Researcher: The target is the curli production assembly/transport component CsgE from Caballeronia, possibly one domain of it: MENSFVHKGFTVSMNAVRNDADPERVRFDVTVAIEDISTGQFLLNETRPAEAQDKEQMTAERALNLSAREARNLIDGGHTA

The starting antibody Fv, numbered sequentially along each chain, is: VH: QVQLVQSGAEVKKPGSSVKVSCKASGGSISFQIISWVRQAPGQGLEWMGWIIPFYGKTNYAQKFQGRVIITADESSNTAYMELNSLKSEDTAVYYCAKNGPRSDDDEDSPLLLELAIWGQGTMVTVSS VL: DIVLTQTPLSLPVSLGDQASISCRSSQSLLTSNGNNALHWYLQKPGQSPKLLIYKASTRFSGVPDRFSGSGSGTDFTLKISRVEAEDLGVYFCSQAFRNYIITFGAGTKLELK

The two are predicted to dock like this:
């Protein structure tokens, strides 16, 4: 499952793929690419696991939504406090 | 406001390693870009690398590639810089630093890594 | 890597003088949205560097009005309209525009005549 959006001068592209390596856990690997529109350079292009919590099952849609919030937080990181 | 507090001064022998810590308070480092910059006595500033703690993504200056390891521990809100195979030329003050908060006026700006927040510096002396 | 060349390397002044420090970049630092990715710092003896100006011309919080930054593309200037004793130290420019590799100029020492 894929999603992309523009945030504050960056294109954020995400792809969630189910990882079946552990049969006892529902997991997705999410690749997050953050590209500076002005330069074409990548701030980030990394794959990370997104794992299910006890009460709520991990889905591709949830994995993408979590990764989108994380990407926005990184791009906004200069607004900390 | 975020503050960065570094570990104390160190004296090392050539060939050894040093690991300097940088503890943040007033905000999480997880989604920050934490840079390490050094300054030899009487010399200019030299960027060594940075880390994005949540992703574990690092970027190293070519000069230090293979000798520097930058890590972070999100649970203690602390970044680390390890420099291996120390030489006398590595005698310097080592700083951690991060970009400042972006104001509402900056929201359309690319992230440009202006280093607004600096640790106090850690003197590392390498002597034979 | 983008090279930043500062001139002069040493700038002797009297208190109350105007001072002007140059930083020239080997590549343009002008972004597609019109920002210039060039920053200025002051380091006083025995202290950490402090950010003065970011994006070529924006004063950082708490920086006095006597500091101003100008320039675009490859040529940048920091001006101090009336030098005060607390302004003495070493001034650095920096950039990280391409590939997020930070580079610094060699520094300009502002010192009393």
């Amino acid at each position: 499952m894929e999603n992309s959006f523009v945030h504050k001068g960056f294109t954020v592209s995400m792809n969630a793929v189910r990882n079946d390596a552990d049969p006892e856990r529902v997991r997705f690997d999410v690749t997050v690419a953050i590209e500076d529109i002005s330069t074409g350079q990548f701030l980030l292009n990394e794959t990370r696991p997104a794992e299910a919590q006890d009460k709520e099952q991990m889905t591709a849609e949830r994995a993408l939504n979590l990764s989108a919030r994380e990407a926005r937080n990184l791009i906004d990181g200069g607004h900390t406090a | 406001q975020v503050q960065l507090v570094q570990s104390g001064a160190e004296v090392k022998k050539p060939g050894s390693s040093v690991k300097v810590s940088c503890k943040a308070s007033g905000g999480s480092i997880s989604f920050q870009i934490i840079s390490w910059v050094r300054q030899a006595p009487g010399q200019g500033l030299e960027w060594m690398g940075w880390i994005i703690p949540f992703y574990g993504k690092t970027n190293y200056a070519q000069k230090f590639q293979g000798r520097v390891i930058i890590t972070a521990d999100e649970s203690s809100n602390t970044a680390y810089m390890e420099l291996n195979s120390l030489k006398s030329e590595d005698t310097a003050v080592y700083y951690c630093a991060k970009n400042g908060p972006r104001s509402d006026d900056d929201e359309d700006s690319p992230l440009l890594l202006e280093l607004a927040i600096w640790g106090q510096g850690t003197m590392v002396t390498v002597s034979s | 890597d983008i090279v930043l060349t500062q001139t002069p390397l040493s700038l002797p002044v009297s208190l109350g003088d105007q001072a002007s420090i140059s930083c020239r970049s080997s590549q343009s630092l002008l972004t597609s949205n019109g920002n210039n990715a060039l920053h200025w710092y002051l380091q006083k003896p025995g202290q950490s560097p402090k950010l003065l100006i970011y994006k070529a011309s924006t004063r950082f919080s708490g920086v006095p009005d006597r500091f101003s930054g100008s320039g675009s593309g490859t040529d940048f200037t920091l001006k101090i309209s009336r030098v005060e004793a607390e302004d003495l130290g070493v001034y650095f420019c920096s950039q990280a525009f391409r590939n997020y590799i930070i580079t610094f100029g060699a520094g300009t020492k502002l010192e009393l005549k």

Modeller: Every structure and outcome here comes from computational prediction, and none from an assay.

Researcher: What does T31L+Y100L do in the light chain (LC)?

Modeller: LC T31 in CDR-L1 has no stable contact, while LC Y100 in CDR-L3 hydrogen-bonds to target D36 and rests against F42 and L43. Predicted affinity decreases, so the starting design remains the baseline. LC L31 makes no stable contact either, and LC L100 keeps only target L43. Either swap could be responsible.

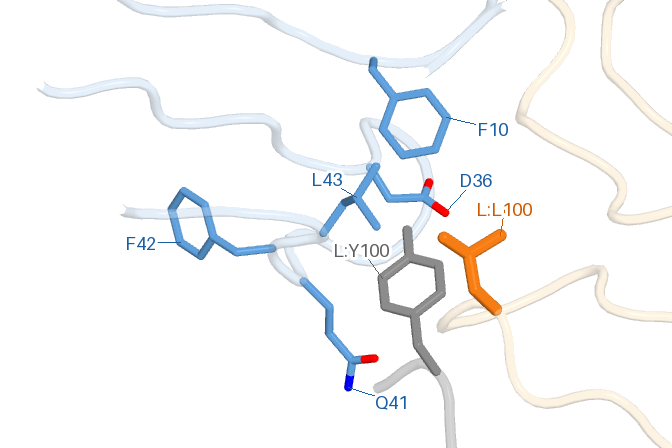
LC Y100L, with the old side chain gray, the new one orange, and target residues including D36, F42 and L43 blue. These views use one predicted model apiece and draw its polar contacts as dashes; the text follows the consensus of the predictions, so the two can differ.

Researcher: What about I33S in the heavy chain (HC)?

Modeller: This CDR-H1 isoleucine only grazes target L43 and L74. The swap is predicted to be very harmful, leaving no reliable binding pose. Its nonpolar bulk may support the loop beside those leucines in a way serine cannot.

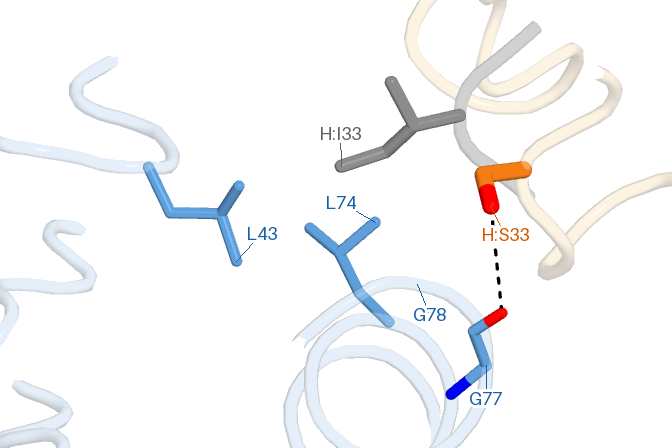
HC I33S with target L43 and L74.

Researcher: And HC Y55H, in CDR-H2?

Modeller: The tyrosine lies against target L44, R48 and L74. With histidine, the modelled interface deteriorates. Only the L44 contact survives, probably because the smaller, more polar ring cannot span the patch.

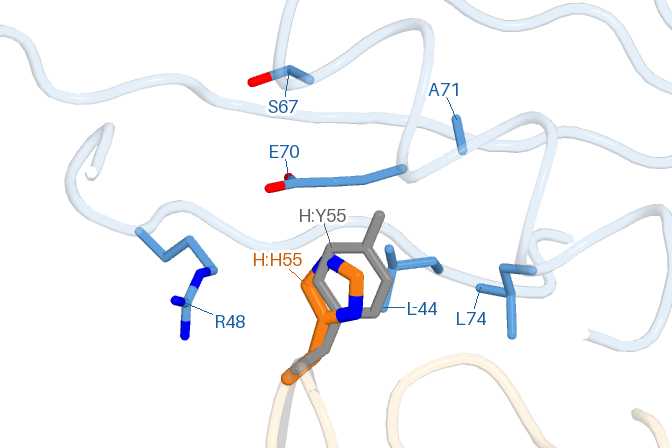
HC Y55H with target L44, R48 and L74.

Researcher: How does HC Y55T compare with the baseline?

Modeller: It removes the same tyrosine from target L44, R48 and L74, and predicted affinity is far lower. Threonine reaches only L44, and HC K57 loses its salt bridge to target E46. The position seems to need a broad ring.

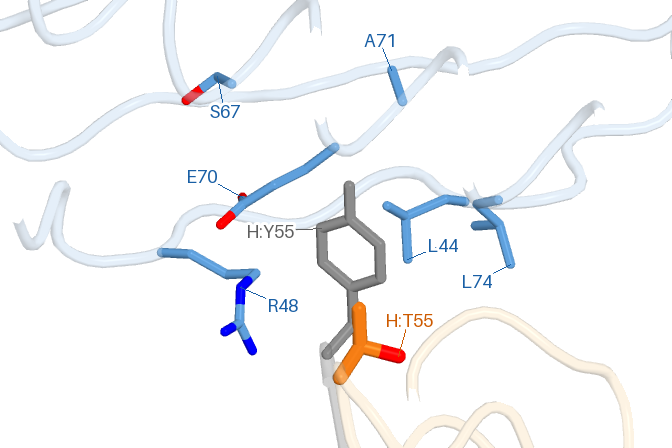
HC Y55T with target L44, R48 and L74.

Researcher: What happens with HC E107T, in CDR-H3?

Modeller: The glutamate sits against target K8. Predicted affinity decreases. Threonine merely brushes target K8 and G9, while other HC contacts rearrange, with gains and losses. A long, negative side chain plausibly suits the lysine, although no salt bridge is modelled there.

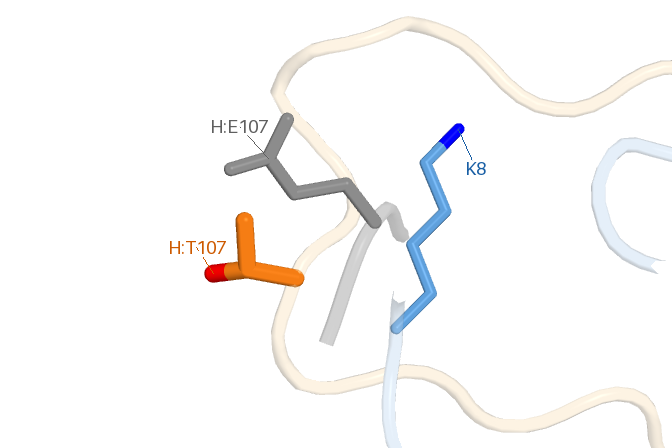
HC E107T with target K8, the old binder laid onto the new pose.

Researcher: And LC Y100L alone?

Modeller: Again the tyrosine touching target D36, F42 and L43 is replaced. The modelled interface improves, and this variant becomes the baseline. Leucine keeps L43, and the backbones of LC F97, N99 and L100 gain hydrogen bonds to target Q41, perhaps because the loop settles differently. That implicates LC T31L in the earlier pair's decline, though contacts at that position don't explain why.

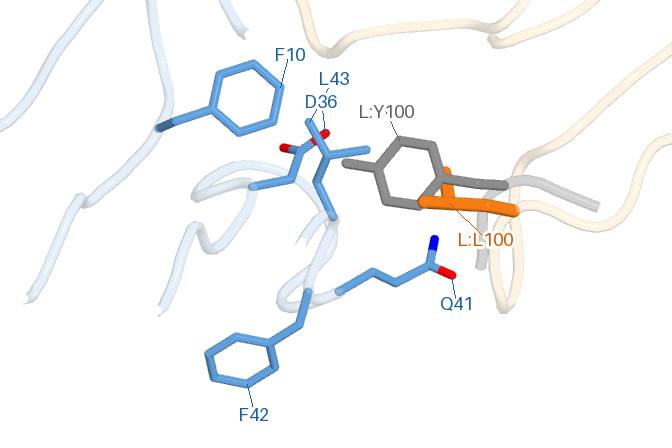
LC Y100L with target D36, Q41, F42 and L43.

Researcher: What does reversing a charge with HC R102E do?

Modeller: This CDR-H3 arginine leans on target H79. Predicted affinity decreases sharply, and no trustworthy pose emerges. Glutamate might be repelled by nearby target D76.

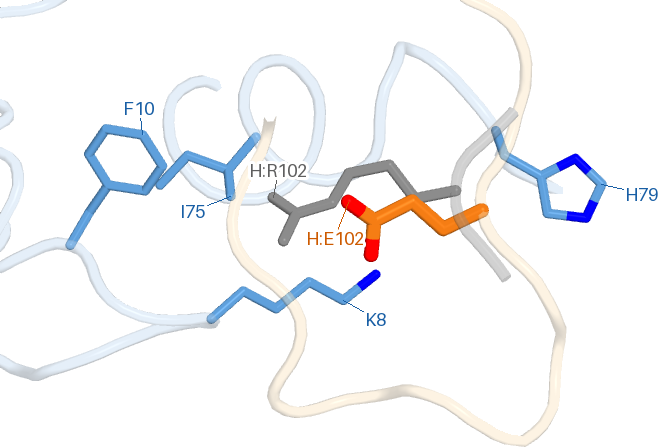
HC R102E with target K8, I75 and H79.

Researcher: How does HC K57H+LC L100Y fare?

Modeller: HC K57 in CDR-H2 touches target L44 and forms a salt bridge with E46; LC L100 contacts target Q41 and L43. The pair is predicted to be harmful. Histidine keeps L44 but trades the salt bridge for a hydrogen bond. Tyrosine recovers its original contacts, while LC 97 and 100 lose their bonds to target Q41. Undoing the leucine swap probably contributes, but the histidine's effect isn't isolated.

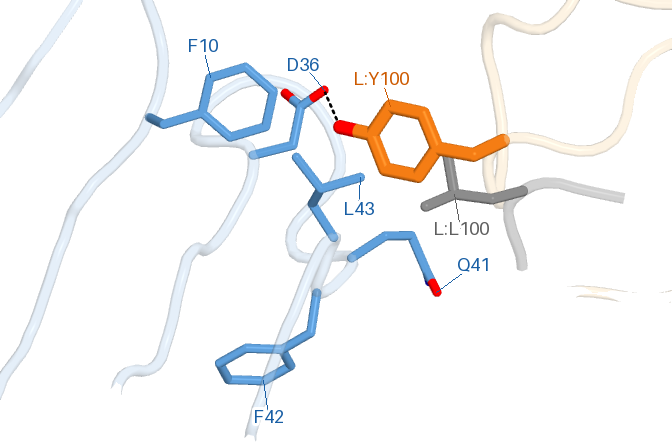
LC L100Y with target D36, Q41, F42 and L43.

Researcher: What about HC Y55W?

Modeller: The tyrosine still covers target L44, R48 and L74. Predicted affinity increases, so tryptophan joins LC Y100L in the baseline. It keeps those contacts and adds target E46 and E70. Its larger ring likely covers both the leucines and the carbon stems of the charged residues, which fits the declines with smaller histidine and threonine.

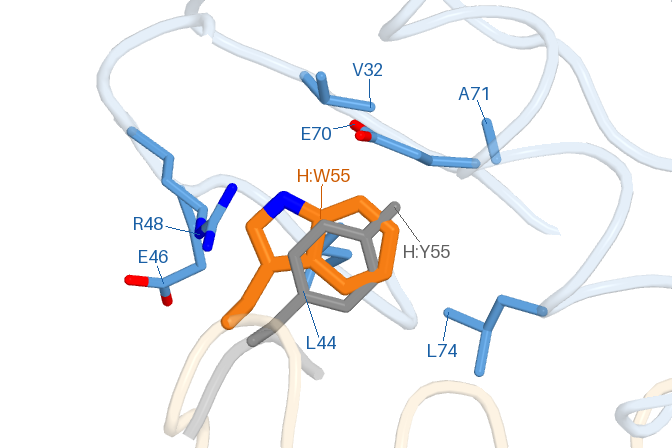
HC Y55W with target L44, E46, R48, E70 and L74.

Researcher: And HC R102S+P110A, both in CDR-H3?

Modeller: In this baseline, HC R102 hydrogen-bonds to the backbones of target I75 and D76 and rests on D76. HC P110 skims target D36 and S38. The modelled interface deteriorates severely, with no dependable pose. Losing arginine's reach, proline's rigidity or both could be the cause.

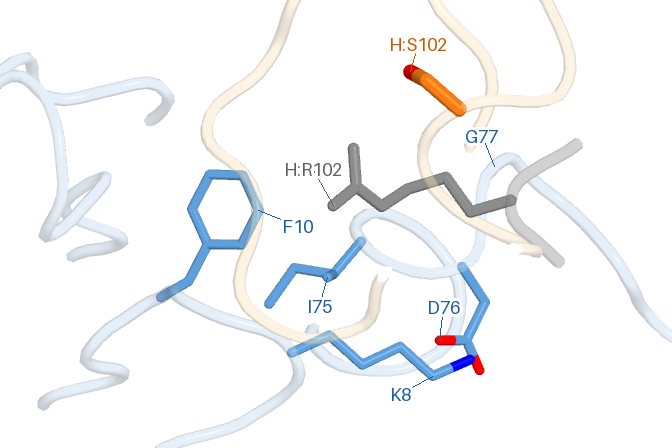
HC R102S laid onto the earlier pose, with target I75 and D76.

Researcher: What comes of HC I52K?

Modeller: This CDR-H2 isoleucine nestles against target L43 and L74. With lysine, predicted affinity is much lower, and the binder cannot be placed with confidence. Burying a charge against leucines is the likely cost.

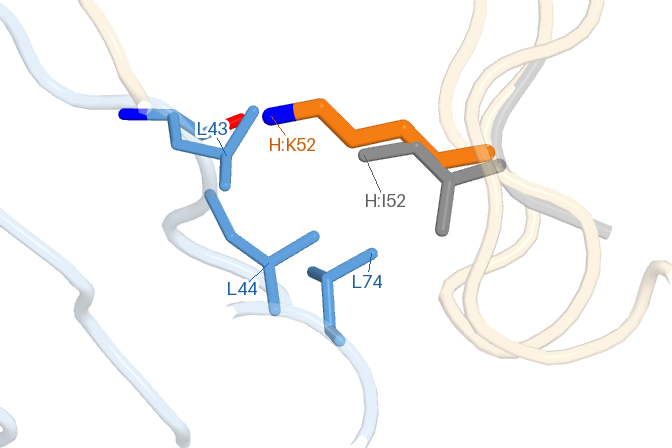
HC I52K laid onto the earlier pose, with target L43, L44 and L74.

Researcher: How about HC S109Y+LC L100R?

Modeller: HC S109 in CDR-H3 lightly touches target K8 and F10, and LC L100 now contacts just target L43. Together the swaps are predicted to be very harmful, and the pose is uncertain. Tyrosine may crowd its loop, or arginine may suit the nonpolar surface poorly; the pair cannot separate these possibilities.

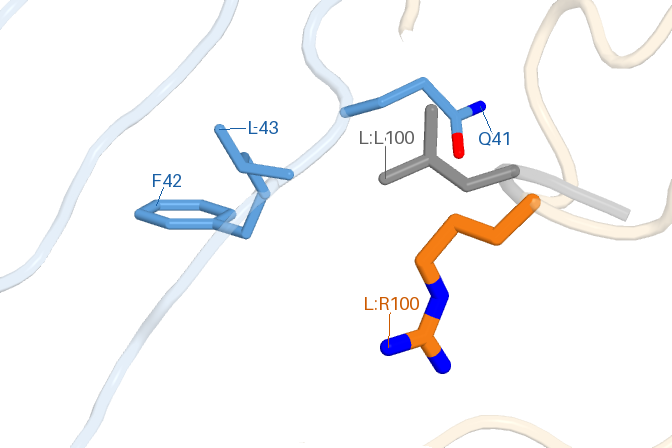
LC L100R laid onto the earlier pose, with target Q41, F42 and L43.

Researcher: What does HC F54L change?

Modeller: This CDR-H2 phenylalanine lies on target R48 and E70, and its backbone hydrogen-bonds to R48. Predicted affinity is lower with leucine. It touches both residues but loses the bond, so the flat ring may help hold the backbone and arginine in register.

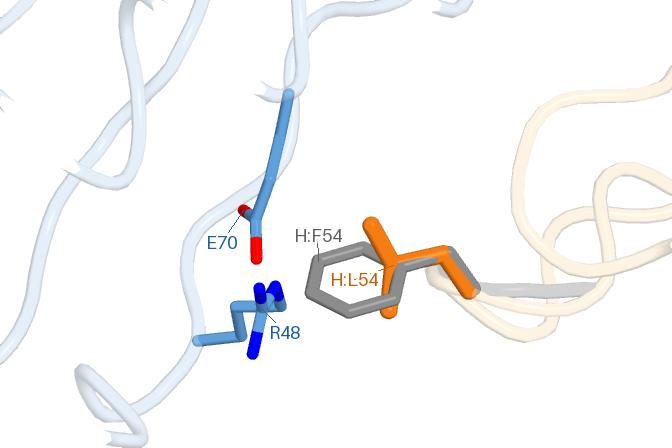
HC F54L with target R48 and E70.

Researcher: And HC P110A alone?

Modeller: The proline has only glancing contact with target D36 and S38. Predicted affinity decreases steeply, with no reliable pose. Such light contacts don't explain this; proline probably sets the shape of CDR-H3. This swap could account for the earlier pair's result, leaving the effect of HC R102S unknown.

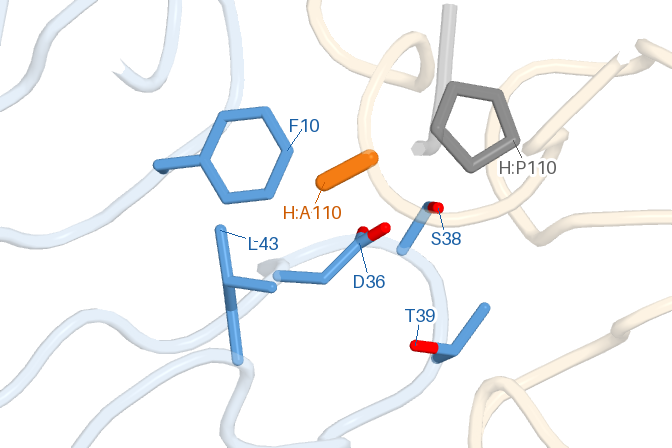
HC P110A laid onto the earlier pose, with target D36 and S38.

Researcher: What happens with LC N33S+L100F?

Modeller: LC N33 in CDR-L1 grazes target S38, and LC L100 rests on target L43. The pair is predicted to be helpful and becomes the baseline. Serine makes no lasting contact, whereas phenylalanine meets target F10, Q41, F42 and L43. HC W50 also gains contact with target L43, while LC S32 loses a hydrogen bond to the backbone of target S38. Broader nonpolar packing is a plausible reason, but neither swap is tested alone.

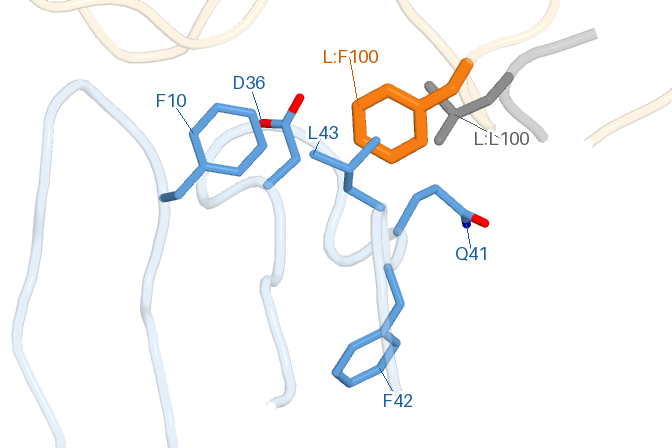
LC L100F with target F10, Q41, F42 and L43.

Researcher: Which design is best overall?

Modeller: The one carrying HC Y55W and LC N33S+Y100F. Its predicted affinity is far higher than the starting design's, and its interface is modelled with confidence. Its sequence is: VH: QVQLVQSGAEVKKPGSSVKVSCKASGGSISFQIISWVRQAPGQGLEWMGWIIPFWGKTNYAQKFQGRVIITADESSNTAYMELNSLKSEDTAVYYCAKNGPRSDDDEDSPLLLELAIWGQGTMVTVSS VL: DIVLTQTPLSLPVSLGDQASISCRSSQSLLTSSGNNALHWYLQKPGQSPKLLIYKASTRFSGVPDRFSGSGSGTDFTLKISRVEAEDLGVYFCSQAFRNFIITFGAGTKLELK

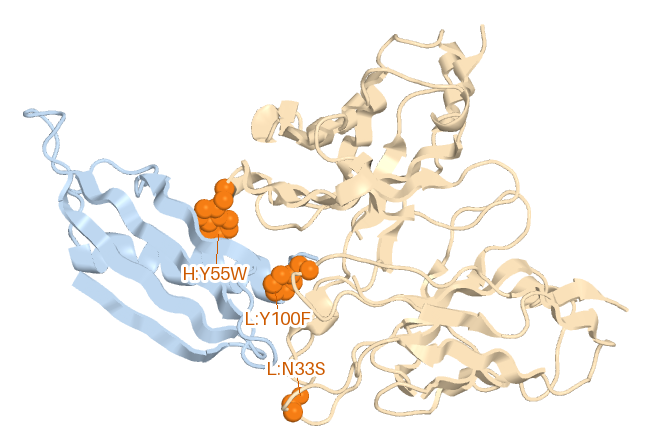
The final complex, with the target pale blue, the binder pale orange, and side chains that differ from the start as orange spheres.

Researcher: What does this target want from a binder?

Modeller: The predictions favor broad nonpolar coverage of target L43, L44 and L74 and the neighbouring R48 and E70. CDR-H2 supplies it through isoleucine at HC 52, phenylalanine at HC 54 and a large aromatic at HC 55, where tryptophan does best. At LC 100, facing target Q41 to L43, they favor a nonpolar side chain: leucine over tyrosine, and phenylalanine paired with LC N33S over leucine.

They also favor keeping arginine at HC 102 near target D76, glutamate at HC 107, and HC I33 and P110, which seem to matter despite scant contact. They weigh against smaller side chains at HC 54 or 55, a positive charge at HC 52, a negative one at HC 102, and treating a lightly touching residue as free to change.